# Editing a minibinder against an NADPH nitroreductase

Our target was the oxygen-insensitive NADPH nitroreductase of Helicobacter pylori.

Target sequence: MKFLDHEKRRQLLNERHSCKMFDSHYEFSSTELEEIAEIARLSPSSYNTQPWHFVMVTNKDLKKQIAAHSYFNEEMIKSASALMVVCSLKPSELLPTSHYMQNLYPESYKVRVIPSFAQMLGVRFNHSMQKLESYILEQCYIAVGQICMGVSLMGLDSCIIGGFDPLKVGEILEERINKPKIVCLIALGKRVAEASKKSRKSKVDAITWL

Starting binder: MKKYDENVSDEDFEDIKETAEEYAARYAEVLKEFAAAFEKMIAEADDEEDAEAIRRKKDSFMEFSEEWVYIMVKALKRRERRQ

The predicted pose of the binder on its target:
């Protein structure tokens, strides 16, 4: 159950922002890192397929190597306390009979869920691996949204990063992660400046009430 | 078949080390397990209407699963010819 009142919830929504520079002296405790990992692990996904893998990079040399291939994001990444690499599973791993899908659910649940997911693949995706890949990316971005809000709940900051060379970053990681499929990066740390006021389109432009 | 080439890339199945024949055989074994689970659910159904609903789900699952096997076997055979 959430116990934050309306004002605290609104404050949290405004405090979460795309942090562009972090306190380079802030180091995450093991407790903070474990909490961030738990936020990521508990992310929702359609059919609960969880088609992600998160790589938490706290090693300064490895983070610096990744930063060097992240274009205009280099200095922001170097200042962050950690860098999370958000990877996706491959479409073949989500086929109904894959090793992954067969071992993902409790036995009683898998007989119900896997056939329903298979029907969705046939009916909605017309067996397109490209559409299955799009579904996977959609689930990964649900997790990215939860991670950013969850880190804000901890009083910490984040920035979603799409500007990087995925081939070079993948090569850096291949000794540790077999041929990673990288979705995005998330820089994690503590801000050095207050968040600017948010600019968002109006509720009339964003929401229809029925 | 050009449609299947457009639907499947080498990256989509690079983690599958099996040949097309090995993949099809493993897939068939898993489908047998699901078929058995569906038959148990049908036998335990409260009435014929519920049993028939479960049969429809089983048939749909087998049909879509066989279509995936066809797609993947074609892709794996293509990979084998390139090697």
């Amino acid at each position: 159950m959430k116990f934050l009142d309306h004002e605290k919830r609104r404050q949290l929504l405004n405090e979460r922002h795309s942090c562009k520079m972090f306190d380079s002296h802030y180091e995450f405790s093991s407790t903070e890192l474990e909490e961030i990992a738990e936020i990521a692990r508990l992310s929702p996904s359609s059919y609960n397929t969880q088609p992600w893998h998160f790589v938490m990079v706290t090693n300064k040399d490895l983070k610096k190597q990744i930063a060097a291939h992240s274009y205009f994001n280099e200095e922001m990444i170097k200042s962050a306390s950690a860098l999370m690499v958000v990877c996706s599973l491959k479409p073949s791993e989500l086929l109904p009979t894959s090793h992954y899908m067969q071992n993902l659910y409790p036995e009683s649940y898998k007989v119900r869920v896997i056939p329903s997911f298979a029907q969705m693949l046939g009916v909605r995706f017309n067996h397109s691996m490209q559409k299955l890949e799009s579904y996977i990316l959609e689930q990964c971005y649900i997790a990215v949204g939860q991670i950013c809000m969850g880190v804000s709940l901890m009083g910490l900051d984040s920035c979603i990063i799409g500007g990087f060379d995925p081939l070079k970053v993948g090569e850096i990681l291949e000794e540790r992660i077999n041929k990673p499929k990288i979705v995005c990066l998330i820089a994690l740390g503590k801000r050095v400046a207050e968040a600017s006021k948010k600019s968002r389109k109006s509720k009339v432009d964003a929401i229809t009430w029925l | 078949m050009k449609k299947y080439d457009e639907n499947v890339s080498d990256e989509d199945f690079e983690d599958i080390k099996e040949t097309a024949e090995e993949y099809a055989a493993r897939y068939a074994e898993v489908l047998k397990e699901f078929a058995a689970a569906f038959e148990k659910m049908i036998a335990e159904a409260d009435d014929e209407e519920d049993a028939e609903a479960i049969r429809r789900k089983k048939d749909s699952f087998m049909e879509f699963s066989e279509e995936w096997v066809y797609i993947m076997v074609k892709a794996l055979k293509r990979r084998e010819r390139r090697q």

All the structures and binding outcomes that follow came from computation, and none was measured.

## E to D at position 14, D to H at position 15, M to I at position 72

These edits were predicted to leave binding about the same, so the starting design remained our incumbent, the best so far. Shortening binder E14 cost a salt bridge with target K90. Next door, H15 kept the hydrogen bond to target S92 and removed a negative charge near target E93, perhaps offsetting that loss. Binder I72 only grazed target L95.

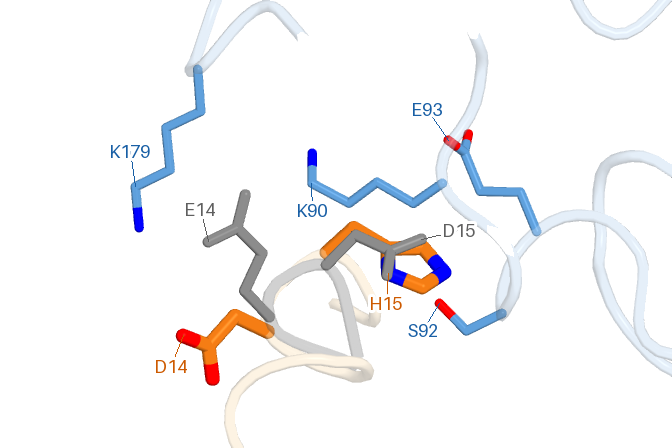
D to H at position 15 and E to D at position 14, with old side chains gray, new ones orange, and target K90, S92, E93 and K179 blue. The close-ups each come from a single predicted structure, whose polar contacts are dashed; the text counts only contacts that most of the models share.

## V to F at position 8, F to L at position 64, E to A at position 67

Predicted binding hardly moved, and the incumbent stayed. In the binder's third helix, F64 had rested against target Q119, G122, V123 and H127, while E67 hydrogen-bonded to that same histidine. The variant could not be placed reliably, so contacts could not explain the tolerance.

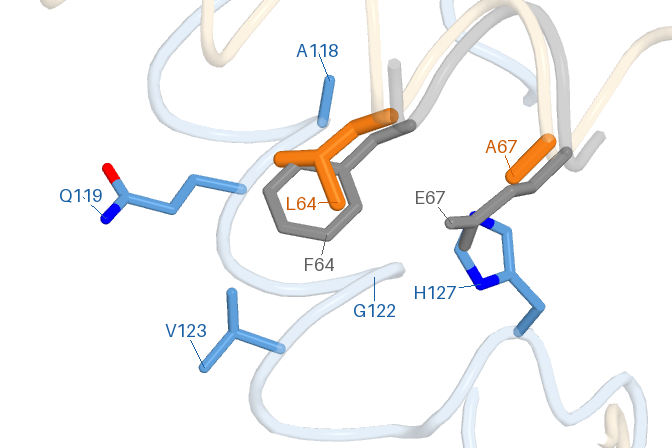
F to L at position 64 and E to A at position 67, near target G122 and H127.

## E to L at position 11, V to Q at position 30, W to Y at position 68

This combination was predicted to impair binding and was dropped. Binder W68 had lain among target L95, L121, H127 and M129, V30 had met target T97 and Q102, and E11 had no steady partner. A smaller, more polar ring might suit that largely hydrophobic patch less well, but no dependable pose emerged to show it.

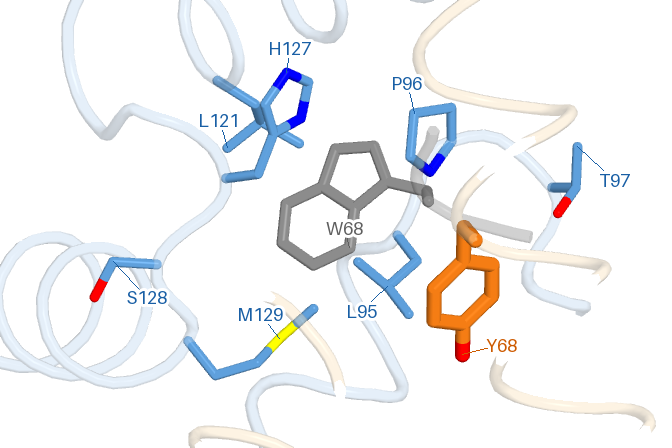
W to Y at position 68, with target L95, L121, H127 and M129.

## D to P at position 15, F to Y at position 64, M to T at position 72

Here the edits probably impaired predicted binding, and the incumbent stood. Proline could not reproduce the side-chain hydrogen bond from binder D15 to target S92, and threonine offered less reach than M72 toward target L95. With the variant's placement uncertain, the cause stayed open.

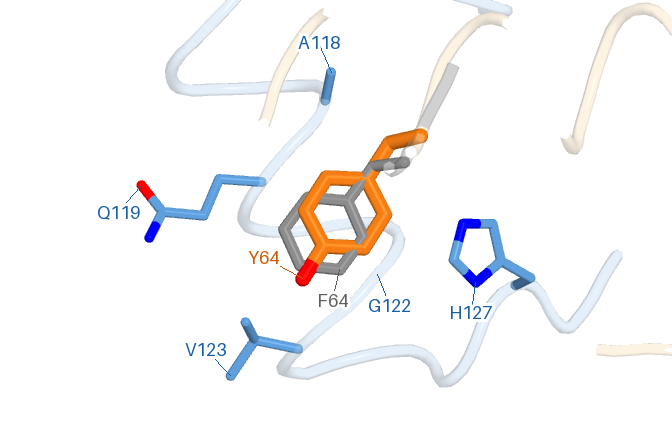
F to Y at position 64, beside target Q119, G122, V123 and H127.

## D to N at position 12, R to L at position 26

The pair was predicted to impair binding and was set aside. Binder D12, in the first helix, had contacted target S92 and M129. In the second helix, R26 had hydrogen-bonded to the backbone of target T97. A leucine side chain could not do that, a plausible cost, although the new contacts were unresolved.

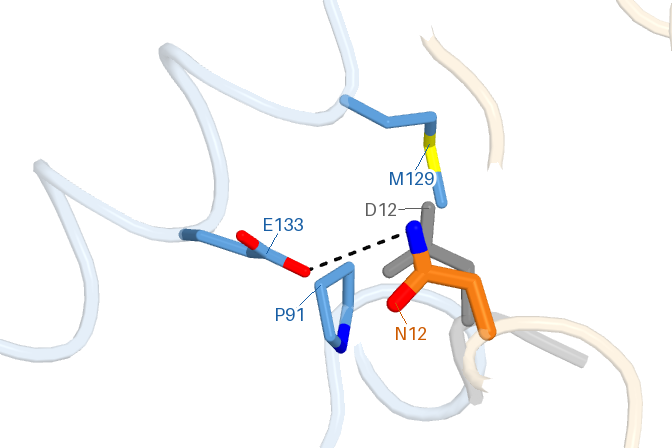
D to N at position 12, near target P91, M129 and E133.

## N to V at position 7, F to N at position 64

Little changed in predicted binding, so the incumbent remained. Binder loop residue N7 had bonded to target M129 through its backbone, which valine could also supply. No trustworthy pose was available, but the outcome again suggested that phenylalanine was dispensable at position 64.

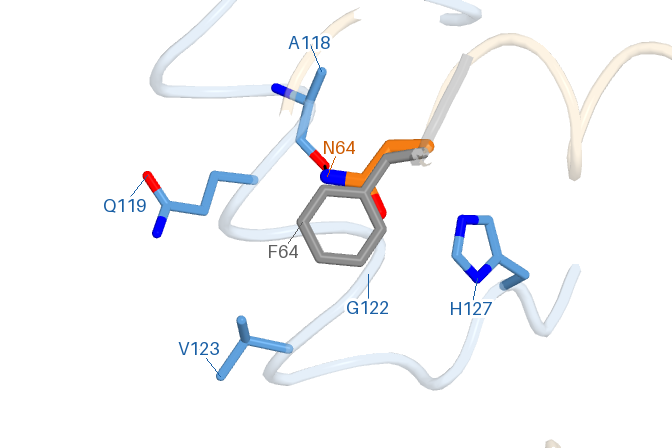
F to N at position 64, facing target Q119, G122 and H127.

## Y to S at position 27, E to I at position 67

Together these were predicted to improve binding greatly, and the variant became the incumbent. Binder Y27 had simply leaned against target T97, whereas the small serine kept contact and added a hydrogen bond. Binder I67 lay against target H127 without the charge or hydrogen bond of glutamate, and W68 also lost its hydrogen bond to that histidine.

We might infer that target T97 suited a compact polar partner, or that the H127 ring suited a nonpolar neighbor. Neither edit was tested alone.

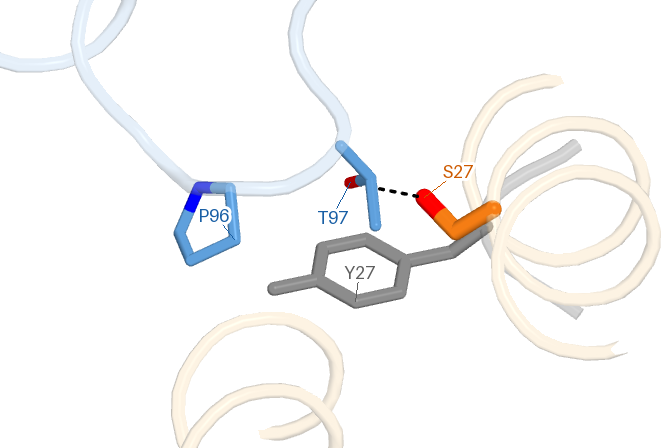
Y to S at position 27, beside target P96 and T97.

## F to L at position 61, M to A at position 72

These third-helix edits were predicted to impair binding severely, and neither was kept. Binder F61 had covered target I114, P115 and A118, while leucine shifted to P115, S116 and Q119. Alanine scarcely reached target L95, the partner of binder M72. Both edits removed hydrophobic bulk, which likely loosened the fit.

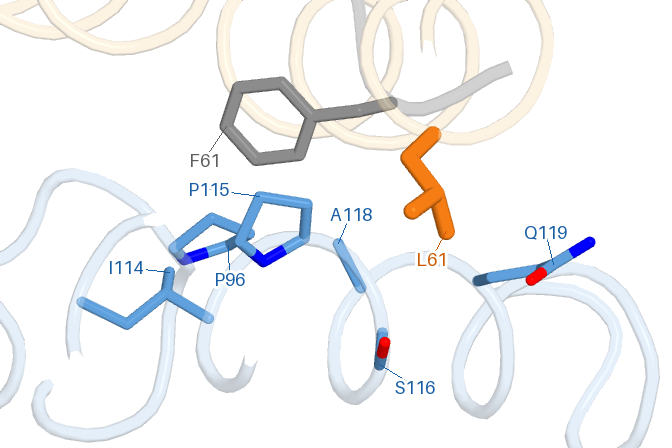
F to L at position 61, with target I114, P115, S116, A118 and Q119.

## D to Y at position 12, R to Y at position 26, I to L at position 71

The prediction was essentially unchanged binding, and the incumbent held. Binder Y12 replaced a like-charge encounter with target E133 by a hydrogen bond, but gave up backbone bonds to target S92. Binder Y26 kept a hydrogen bond to target H99 while losing the one to T97. Position 71 remained marginal. Gains and losses may have cancelled.

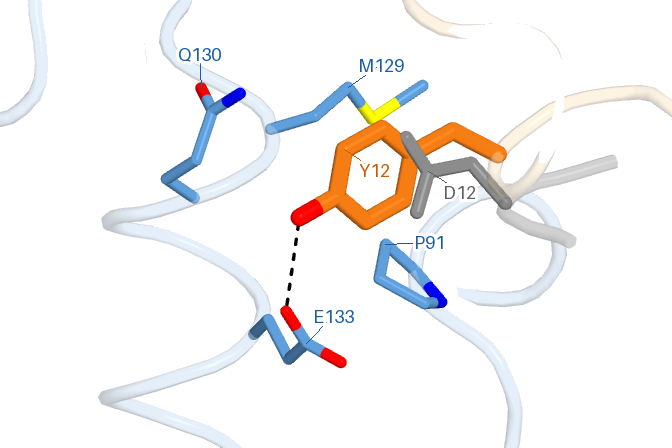
D to Y at position 12, among target P91, M129, Q130 and E133.

## Y to F at position 4, F to H at position 64, Y to E at position 70

This set was predicted to improve binding, and all of it was carried forward. Binder H64 retained a ring against target G122 and H127, traded Q119 and V123 for A118, and hydrogen-bonded to H127 through its side chain, where F64 had used its backbone. Binder F4 lost the tyrosine's contact with target H127, and position 70 had no steady partner before or after. That made the polar ring an attractive explanation, though no variant isolated it.

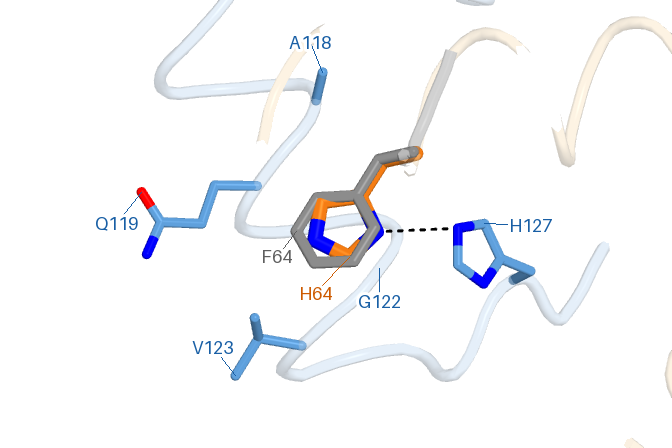
F to H at position 64, near target A118, G122 and H127.

## V to Q at position 30, W to F at position 68

Impaired binding was predicted, and the variant was discarded. Binder Q30 still touched target Q102 but left T97. Binder F68 met the same target residues as tryptophan, so its partners alone explained nothing, though the smaller ring may have filled the space less fully.

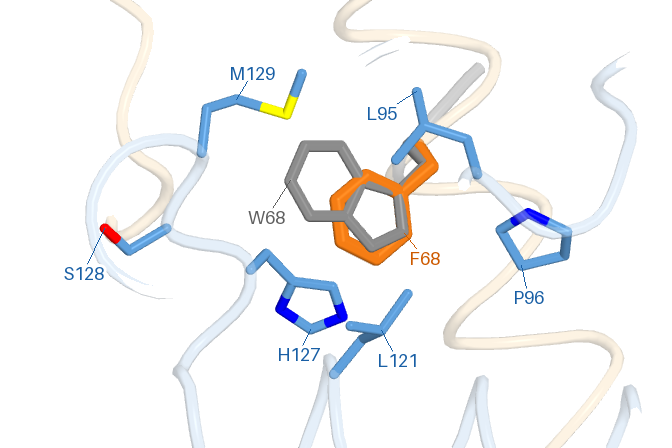
W to F at position 68, against target L95, P96, L121, H127 and M129.

## F to Y at position 4, F to I at position 13, D to P at position 15

The edits were predicted to improve binding, giving us a new incumbent. Restored binder Y4 regained target H127, while position 13 still only brushed target S92. In the binder's loop, P15 surrendered the S92 hydrogen bond but settled against target K90 and E93.

Removing a negative charge beside target E93, or stiffening the loop, may have helped. Recall, though, that P15 had also appeared in a probably poorer variant, so proline was no guarantee.

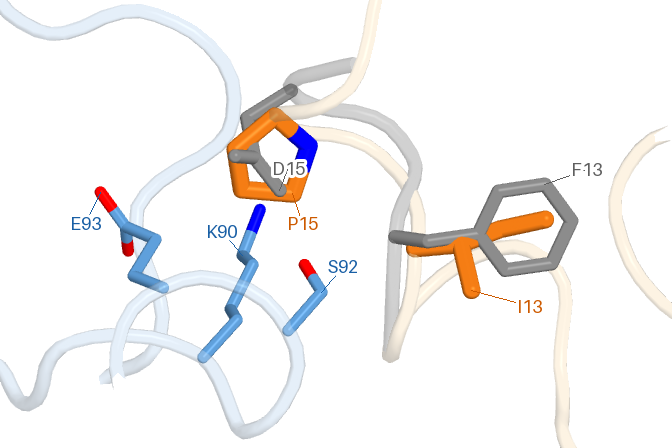
D to P at position 15 and F to I at position 13, with target K90, S92 and E93.

## E to D at position 14, P to N at position 15

Predicted binding stayed roughly level, and the incumbent was retained. Binder D14 lost the salt bridge to target K90 and the hydrogen bond to N178, making a backbone bond to K179 instead. Binder N15 touched target K90 but no longer E93. Apparently neither the salt bridge nor proline was essential.

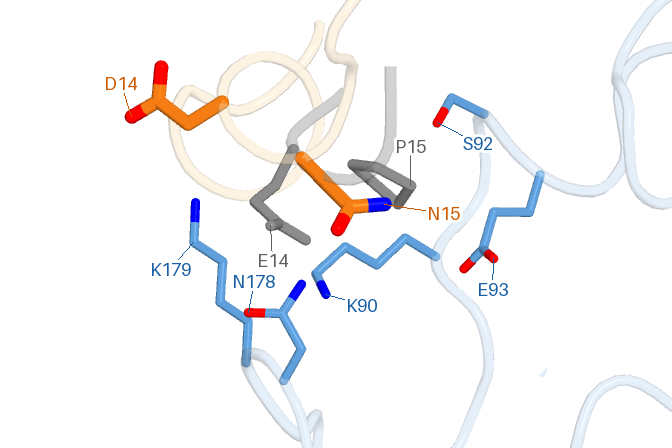
P to N at position 15 and E to D at position 14, near target K90, E93, N178 and K179.

## E to L at position 6, I to L at position 16, R to Q at position 26

These edits were predicted to impair binding and went no further. Binder position 6 still lacked a steady partner, and position 16 still met target S92. The clearest difference was at binder Q26, which lost arginine's hydrogen bonds to target T97 and H99. Reach may have mattered, since the long tyrosine had kept H99 in a neutral variant, whereas leucine and glutamine both accompanied declines.

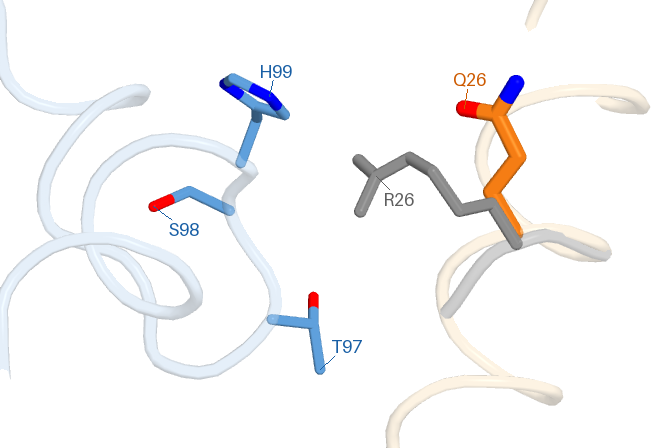
R to Q at position 26, beside target T97, S98 and H99.

## V to S at position 30, F to M at position 61, W to N at position 68

A large impairment of binding was predicted, and the incumbent stayed. Binder N68 offered a hydrogen bond to target H127 in place of tryptophan's broad packing. Binder M61 retained only target P115, and S30 only target T97. The likeliest reading was that too much nonpolar contact had gone at once.

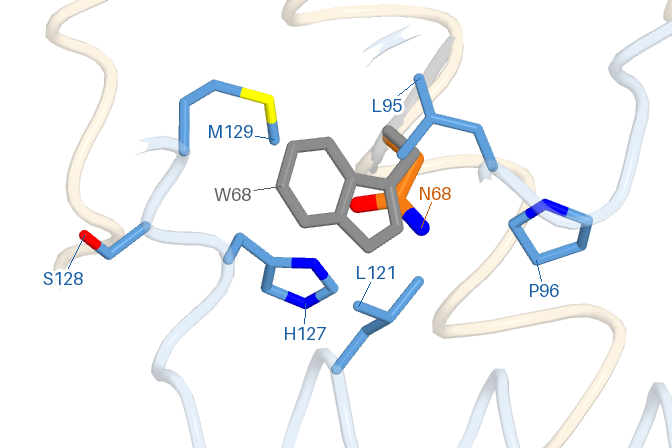
W to N at position 68, among target L95, P96, L121, H127 and M129.

## Y to H at position 23, F to I at position 34

This pair was predicted to impair binding and was not adopted. Binder position 23 was peripheral with either ring. Binder F34, however, had spread across target V111, I114 and P115, while isoleucine merely skimmed Q102. The branched side chain presumably lacked the reach to cover that hydrophobic helix surface.

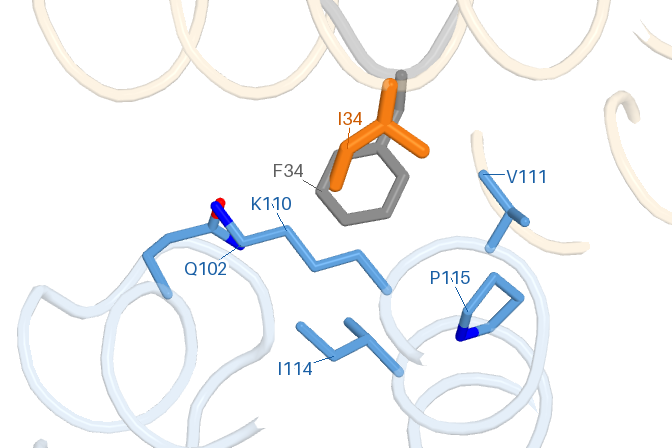
F to I at position 34, with target Q102, V111, I114 and P115.

## What this target wants from a binder

The best design overall was the incumbent established by the edits at positions 4, 13 and 15: MKKYDENVSDEDIEPIKETAEEYAARSAEVLKEFAAAFEKMIAEADDEEDAEAIRRKKDSFMEHSEIWVEIMVKALKRRERRQ

It carried I13, P15, S27, H64, I67 and E70, with position 4 back at its original tyrosine. Together, the edits were predicted to improve binding greatly over the start, and the interface was modelled with confidence.

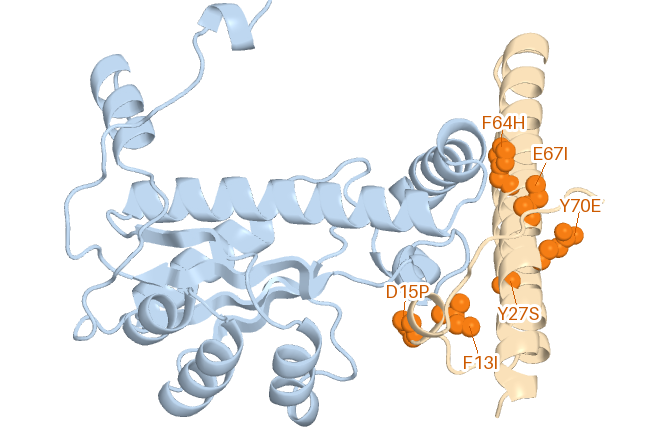
The final complex, with the target pale blue, the binder pale orange and side chains that differ from the start as orange spheres.

So what should we take away? The predictions favored large aromatics at the center: binder F34 and F61 over the target helix around I114 and P115, and binder W68 against target L95, P96, L121, H127 and M129. Around them, they favored a long hydrogen-bonding side chain at binder position 26 for target H99, with small polar S27 and nonpolar V30 at target T97. Beside target H127, they favored a polar ring at position 64 and a nonpolar side chain at 67. Binder positions 14 and 15 were more forgiving, with an uncharged residue a reasonable choice near target E93.

Because edits always came in groups, these individual preferences remained inferences. With that caution, the predictions argued against shrinking the aromatics at 34, 61 and 68, shortening R26, making position 30 polar, or cutting M72 down to a small side chain.